Q: The target is the DUF3077 domain-containing protein of Pseudomonas abietaniphila, or possibly one domain of it: MVTLNEEPFLPSAALDAAEKALKNLRSCISPTQALHTSIAVEDTVKGLKLSGVITDEQAKRLYLLFETTLEIMLRDLAGKEDGPRQFP

The starting design is a 77-residue minibinder: PPSEEDLEIVNVVFFPDDDLDYFVDVVREIIENNGSAGLSEDEIEDILRMLIKDYFPGLPPYIVEYLVRKVIRRVLA

This is the structural model for those sequences.
């Protein structure tokens, strides 16, 4: 039995995997590449959760981070077509 | 230049919250109506995939998969 209350923000191995995944996603130059990469990144998070490296709550936070990152990237690409998003 | 697939991806990623909530509510109703004899996660995903394909005819399968995952995460949240 290990102590259950010592899970910080993310374990080191999970943090490293998440940082690499985020870098991969942010380096994409097209929506197609970004979506394929996002699916692969989500599979990595699922693997970390199923292997017990991260908790369900940590997995939820990572899914949100990567989904938000994808949306920001795609909004920047789409925003060039629609202009500023501050339209009423 | 953006392809048709690129535009489909943008439309799915920014799927309006009201329409997304509709799919979430439908899936939740299916789960609750089946009680203890409920569907597995795989079976729920299959039903959701069919609903999304009906709503977005001709959408590439990997894009359908993305939207399925998005809905399921919200259902389980």
């Amino acid at each position: 039995m290990v102590t259950l209350n010592e899970e910080p923000f993310l374990p080191s191995a999970a943090l490293d995997a998440a940082e690499k995944a985020l870098k991969n996603l942010r380096s994409c130059i097209s929506p197609t590449q970004a979506l394929h990469t996002s699916i692969a990144v989500e599979d990595t998070v699922k693997g970390l959760k199923l292997s017990g490296v991260i908790t369900d709550e940590q997995a939820k936070r990572l899914y949100l981070l990567f989904e938000t990152t994808l949306e920001i990237m795609l909004r920047d690409l789409a925003g060039k077509e629609d202009g500023p998003r501050q339209f009423p | 230049p953006p392809s048709e697939e690129d535009l489909e991806i943008v439309n799915v990623v920014f799927f309006p919250d009201d329409d997304l909530d509709y799919f979430v509510d439908v899936v939740r109703e299916i789960i609750e109506n089946n009680g203890s004899a409920g569907l597995s996660e795989d079976e729920i995903e299959d039903i959701l995939r069919m609903l999304i394909k009906d709503y977005f005819p001709g959408l590439p399968p990997y894009i359908v998969e993305y939207l399925v995952r998005k809905v399921i995460r919200r259902v389980l949240a």

Where do they meet?

A: On a mostly helical site. The target offers nonpolar Pro31, Leu35, Ile39, Leu70 and Leu74 alongside acidic Glu42, Asp43, Glu67 and Glu71. The binder docks through helix 1, the following loop and helix 4. All structures and binding effects here are computational predictions, with no experimental measurements behind them. Each step mutates the template, the best binder so far.

Q: Do L7H, F14E and R73Y together reduce binding?

A: Yes, the prediction drops sharply, and no reliable pose emerges. Leu7 has no lasting target contact, but Phe14 rests against the target's Glu71, Leu74 and Arg75, and Arg73 forms a salt bridge with its Glu42. Putting an acid near Glu71 and removing a positive charge could both hurt.

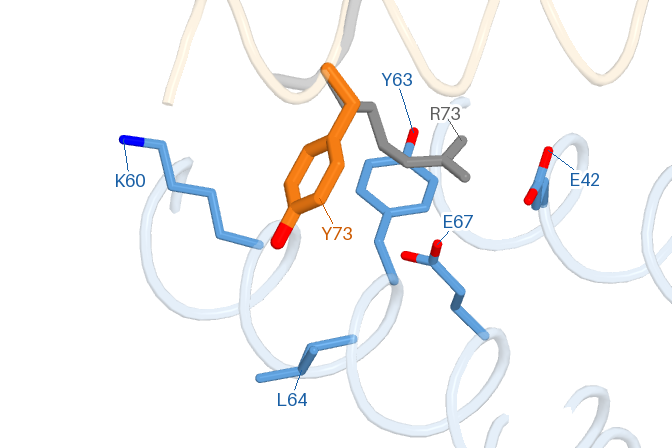
R73Y, laid onto the earlier pose near Glu42, Tyr63 and Glu67, with the old side chain gray, the new one orange and target residues blue. In every panel, a dashed line is a polar contact in that particular model; some don't hold up in repeat predictions, and the text doesn't count them.

Q: How's binding affected by P2W?

A: Positively, in the prediction. Pro2, in the opening loop, only grazes the target's Glu81, whereas tryptophan lies against Pro31, Leu77, Ala78 and Glu81. Its broad ring probably covers nonpolar surface that proline cannot reach. The binder's Tyr66 also gains a hydrogen bond to target Glu67, while Lys70 loses its salt bridge to target Glu71. This becomes the template.

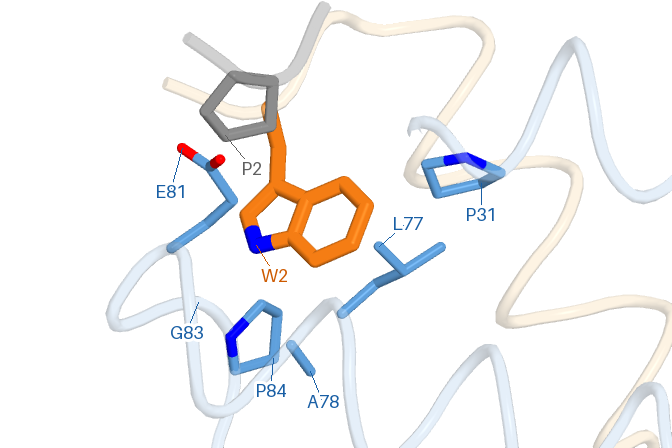
P2W beside the target's Pro31, Leu77, Ala78 and Glu81.

Q: Does the variant with F14Y and R69M outperform the template at binding?

A: No, it is predicted to underperform badly, and its placement is uncertain. Phe14, which in this template also touches the target's Phe87, acquires a hydroxyl. Arg69 on helix 4 bridges the target's Glu42 and Asp43 and hydrogen-bonds to its Ile39 backbone, none of which methionine's side chain can do. Either change could be responsible.

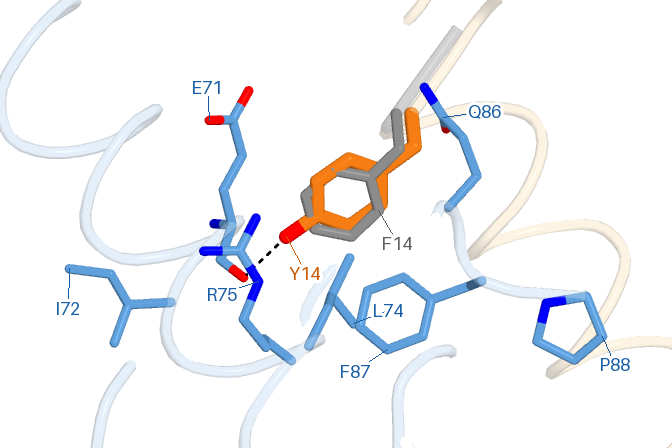
F14Y near the target's Glu71, Leu74, Arg75 and Phe87.

Q: Do V10T and Y66E reduce binding?

A: Yes, greatly, by prediction, leaving no dependable pose. Val10 on helix 1 touches the target's Phe87, and threonine makes that spot more polar. Tyr66 on helix 4 covers the target's Leu35 and Leu70 and bonds to Glu67, so glutamate would plausibly lose packing and face a like charge.

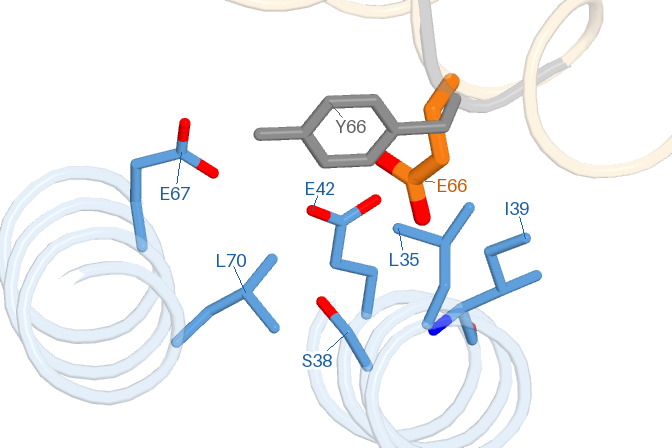
Y66E, overlaid on the earlier pose by the target's Leu35, Glu67 and Leu70.

Q: How's binding affected by W2Y, L7I and Y62E?

A: Very negatively in the model, which cannot place the binder convincingly. Position 2 gets a smaller ring, and position 7 has no stable contact to lose. Tyr62 on helix 4 lies on the target's Leu35, His36 and Ile39, a largely nonpolar patch that probably suits a charge poorly.

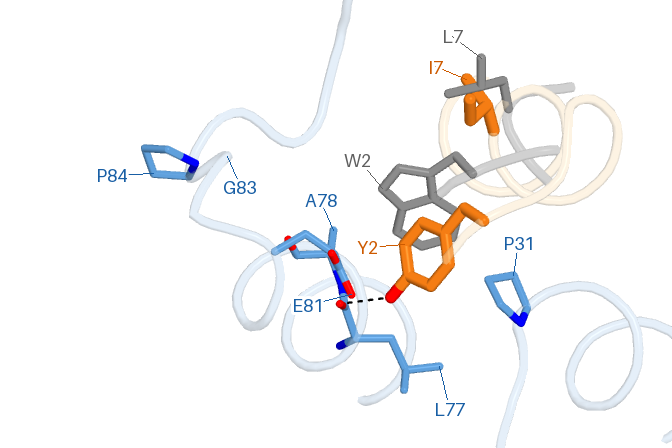
W2Y and L7I, with the target's Pro31, Leu77, Ala78 and Glu81.

Q: Does the D6H and F14Y variant outperform the template?

A: No, it is expected to fall far short, with no trustworthy pose. Asp6 on helix 1 sits against the target's Pro31 and hydrogen-bonds to both the backbone and side chain of Thr32. Histidine may not reproduce that geometry, though its effect cannot be separated from Tyr14's.

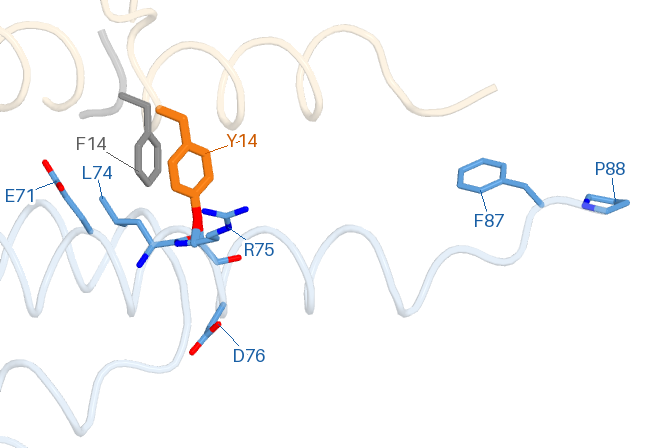
F14Y among the target's Glu71, Leu74, Arg75 and Phe87.

Q: Do F14V and R73E reduce binding?

A: Yes, predicted binding falls steeply and the pose is unresolved. Valine has less reach than the Phe14 ring. Arg73 on helix 4 pairs with the target's Glu42 and Glu67 in this template, so reversing its charge would likely turn attraction into repulsion.

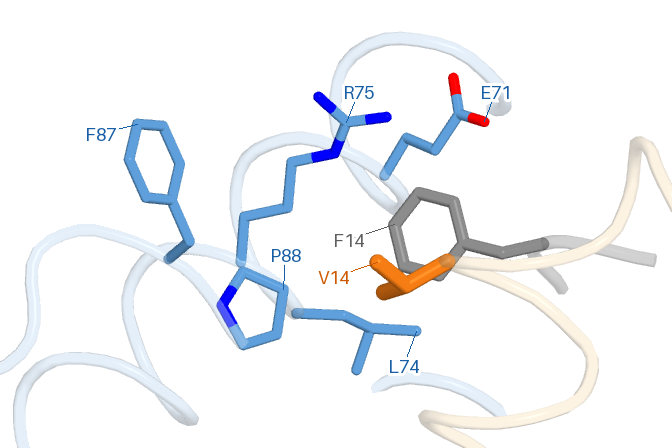
F14V facing the target's Glu71, Leu74, Arg75 and Phe87.

Q: How's binding affected by R73N alone?

A: Negatively, by a wide predicted margin. Asparagine still touches the target's Tyr63, as arginine does, but both salt bridges vanish. The binder's Arg69 also ends up near a like charge, the target's Lys46. This single mutation suggests that position 73 needs a long, positive side chain to reach the acids.

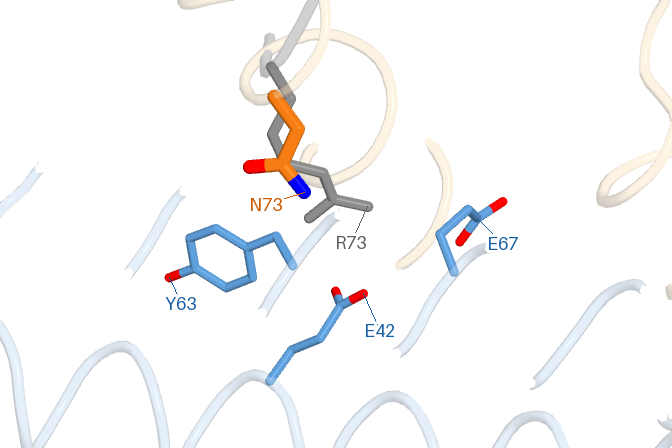
R73N with the target's Glu42, Tyr63 and Glu67.

Q: Does the variant carrying L7A and F14Y outperform the template?

A: No, it underperforms heavily in the prediction. Ala7, like leucine, makes no persistent target contact. Tyr14 only brushes the target's Arg75, giving up phenylalanine's broad packing. The binder's Val13 leaves target Leu70 and Tyr66 loses its hydrogen bond, although Lys70 regains target Glu71. The interface seems to loosen around the loop.

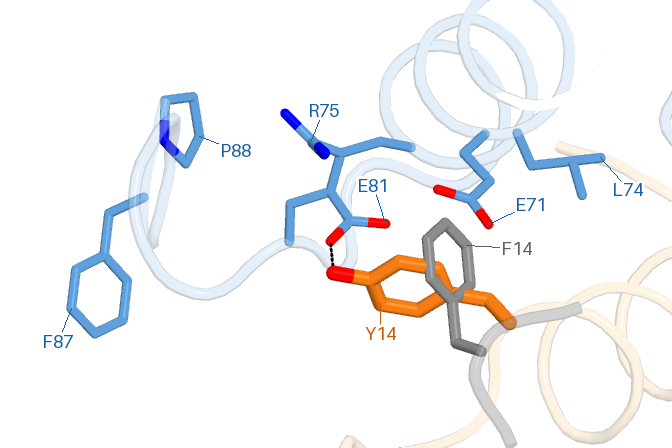
F14Y alongside the target's Glu71, Leu74 and Arg75.

Q: Do K70D and R73I reduce binding?

A: Yes, severely, according to the model, which finds no convincing pose. The binder's Lys70 pairs with the target's Glu67, and Arg73 with Glu42 and Glu67. Replacing them with an acid and a hydrocarbon probably leaves helix 4 mismatched to this negative surface.

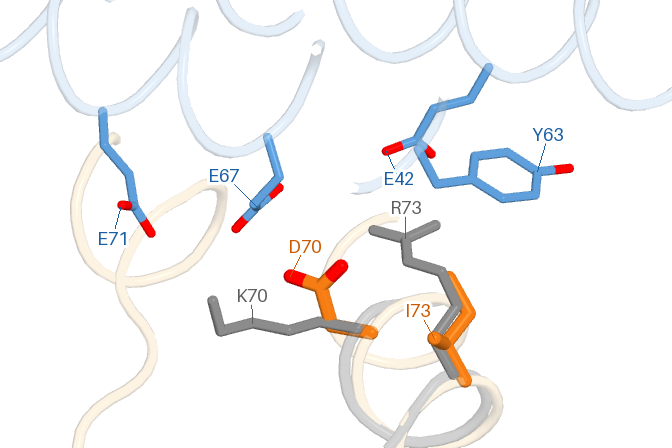
R73I and K70D, superimposed on the earlier pose near the target's Glu42, Tyr63, Glu67 and Glu71.

Q: How's binding affected by E5T, D6I and F14R?

A: The predicted effect is strongly negative, and the docking is uncertain. Glu5 on helix 1 hardly meets the target's Thr32. Isoleucine's side chain cannot make Asp6's hydrogen bonds, and Arg14 would bring a positive charge near the target's Arg75. Their separate contributions are unknown.

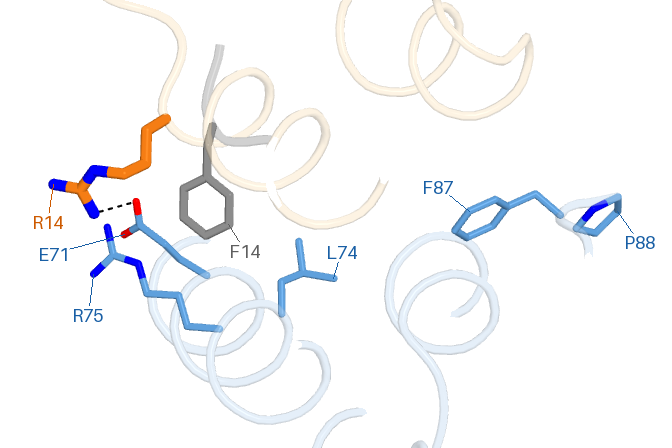
F14R near the target's Glu71, Leu74 and Arg75.

Q: Does the R69H variant outperform the template?

A: No, it is predicted to underperform, though less drastically. Arginine's salt bridges to the target's Glu42 and Asp43 and its bond to the Ile39 backbone give way to a faint touch on Glu42. The binder's Tyr66 loses its hydrogen bond too. Histidine, shorter and mostly neutral, seems unable to engage these partners.

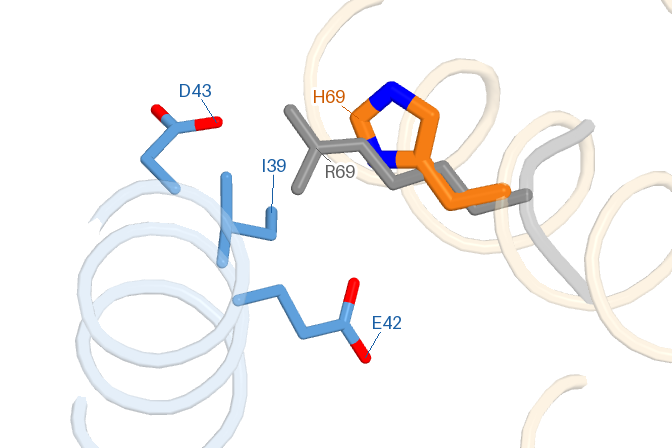
R69H opposite the target's Ile39, Glu42 and Asp43.

Q: Do E5Y and Y66F reduce binding?

A: Yes, the computed loss is large, with no settled pose. Position 5 gains bulk beside the target's Thr32, while position 66 keeps its ring but sheds the hydroxyl that bonds to target Glu67. Crowding or the missing hydroxyl might matter, but the contacts don't decide it.

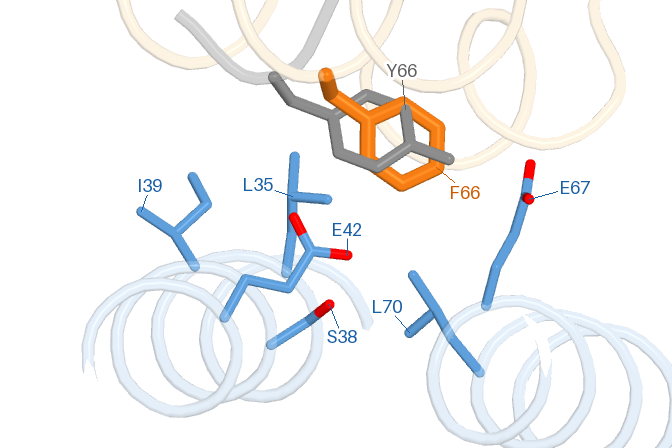
Y66F by the target's Leu35, Glu67 and Leu70.

Q: How's binding affected by L7V and F14Y?

A: Negatively, and the predicted drop is large. Val7 makes no regular target contact. Tyr14 packs against the target's Leu74 and Arg75 and hydrogen-bonds to the Arg75 backbone, but loses Glu71 and Phe87. The binder's Val13 again leaves target Leu70 and Tyr66 loses its hydrogen bond, despite added contacts with target Ile39 and Glu71. A new hydrogen bond apparently need not repay lost packing, though changing Leu7 could also disturb the binder's own fold.

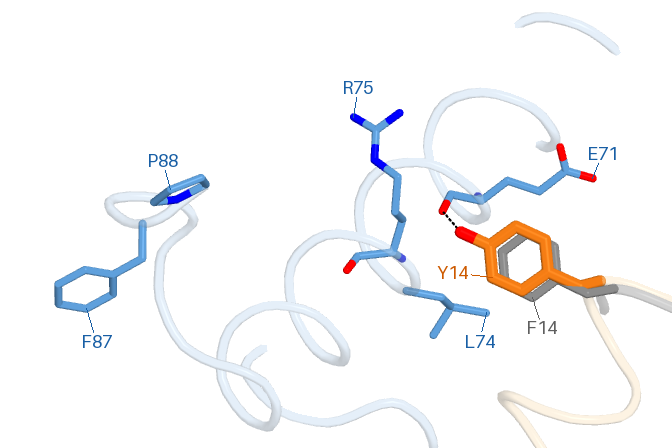
F14Y with the target's Glu71, Leu74, Arg75 and Phe87.

Q: Does the variant with W2L and Y62H outperform the template?

A: No, it trails far behind in the prediction and lacks a credible pose. Leucine offers less surface than Trp2 to the target's Pro31, Leu77 and Ala78. Histidine is smaller and more polar than Tyr62 against the target's Leu35 and Ile39. Both could weaken nonpolar packing.

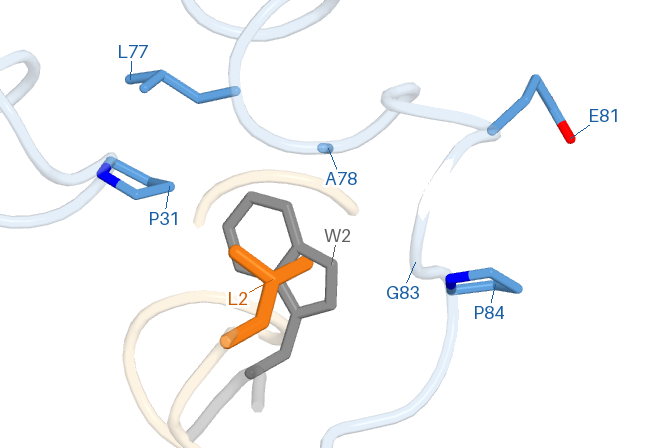
W2L next to the target's Pro31, Leu77, Ala78 and Glu81.

Q: Do P1S and I9V reduce binding?

A: No, they are predicted to increase it. Ser1, like proline, just skims the target's Glu81. Val9 on helix 1 keeps isoleucine's contacts with the target's Pro31 and Leu35 but drops Thr32. The binder's Arg69 now packs against target Ile39, while Tyr62 lets go of it. These small shifts don't clearly explain the gain. Both mutations enter the template.

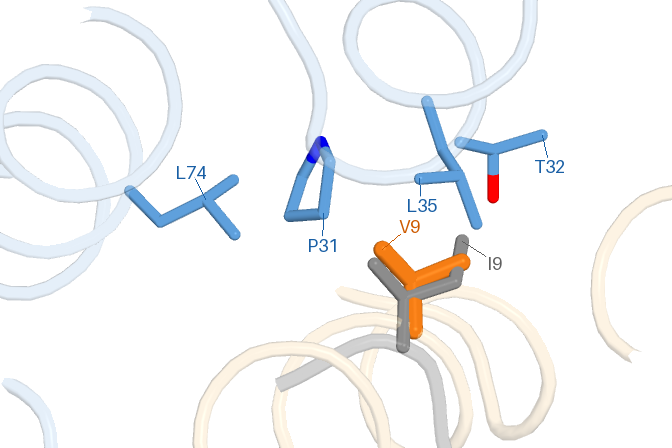
I9V beside the target's Pro31, Thr32 and Leu35.

Q: How's binding affected by E5T, Y62F and I63V?

A: Positively, the model predicts. Thr5 packs against the target's Thr32, which glutamate only grazes. Phe62 extends tyrosine's contacts with the target's Leu35 and His36 to Thr32 and Ile39, while the binder's Val63 retreats from Leu35. Tyr66 loses its contacts with target Glu67, and Arg69 its packing on target Ile39. A snugger fit around Thr32 may outweigh those losses, but no single mutation can be credited. All three are carried forward.

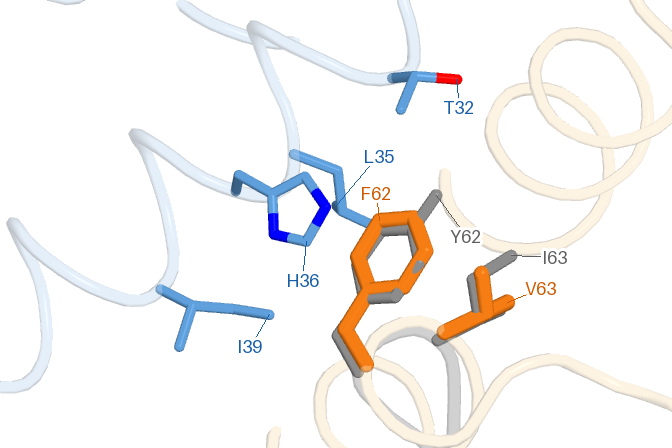
Y62F and I63V at the target's Thr32, Leu35, His36 and Ile39.

Q: Does the V10Y, L51A and E65K variant outperform the template?

A: No, they are predicted to perform alike. Position 10 trades valine's contact with the target's Pro31 for tyrosine's with Leu74. Position 51, on helix 3, has no lasting target contact either way. Lys65 on helix 4 reaches the target's Ile39, which glutamate does not, without evident net benefit. The template stays.

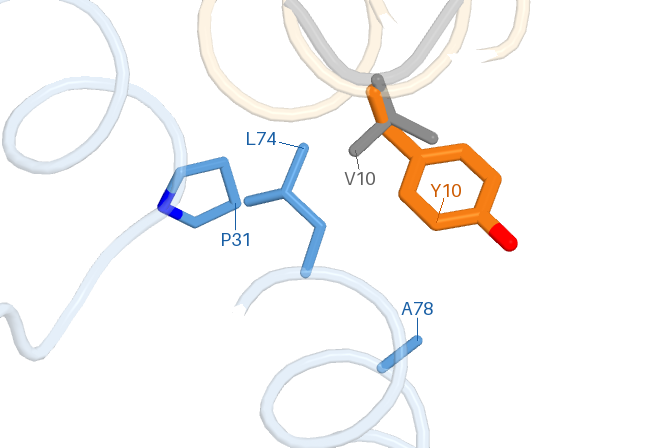
V10Y near the target's Pro31, Leu74 and Ala78.

Q: Which design is best overall?

A: The one combining P1S, P2W, E5T, I9V, Y62F and I63V, predicted to bind far better than the start, with a confidently modelled interface: SWSETDLEVVNVVFFPDDDLDYFVDVVREIIENNGSAGLSEDEIEDILRMLIKDYFPGLPPFVVEYLVRKVIRRVLA

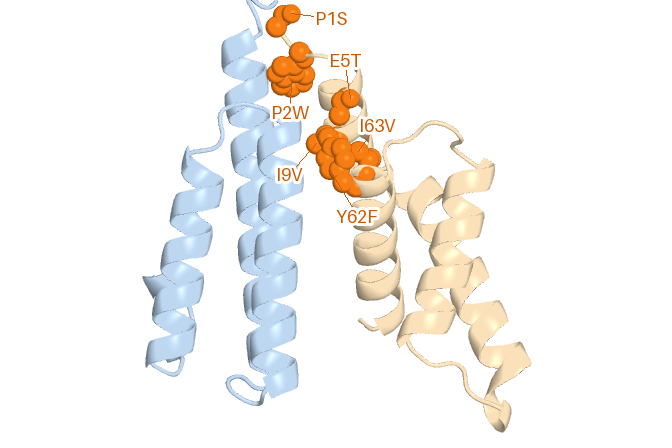
The final complex, with the target pale blue, the binder pale orange and side chains that differ from the start as orange spheres.

Q: What does this target want from a binder?

A: The predictions favor nonpolar packing flanked by positive charge. Single mutations give the clearest evidence: a large ring, Trp2, over the target's Pro31, Leu77 and Ala78, and long, basic Arg69 and Arg73 against its acidic patch around Glu42. The binder's Lys70 adds a salt bridge to target Glu67.

The rest is inferred from contacts and combined mutations. Aromatic Phe62 and Tyr66 cover the target's Leu35 and Ile39, and Phe14 lies on its Leu74 and Arg75. Compact Thr5, Val9, Val10 and Val13 fill in along helix 1, while Asp6 supplies hydrogen bonds to target Thr32.

The predictions argue against shortening or neutralizing the two arginines and, less directly, against acids at binder positions 62, 66, 70 and 73. They also discourage replacing Asp6 or Phe14. Every variant that changes Phe14, even to tyrosine, fares far worse, although none changes it alone.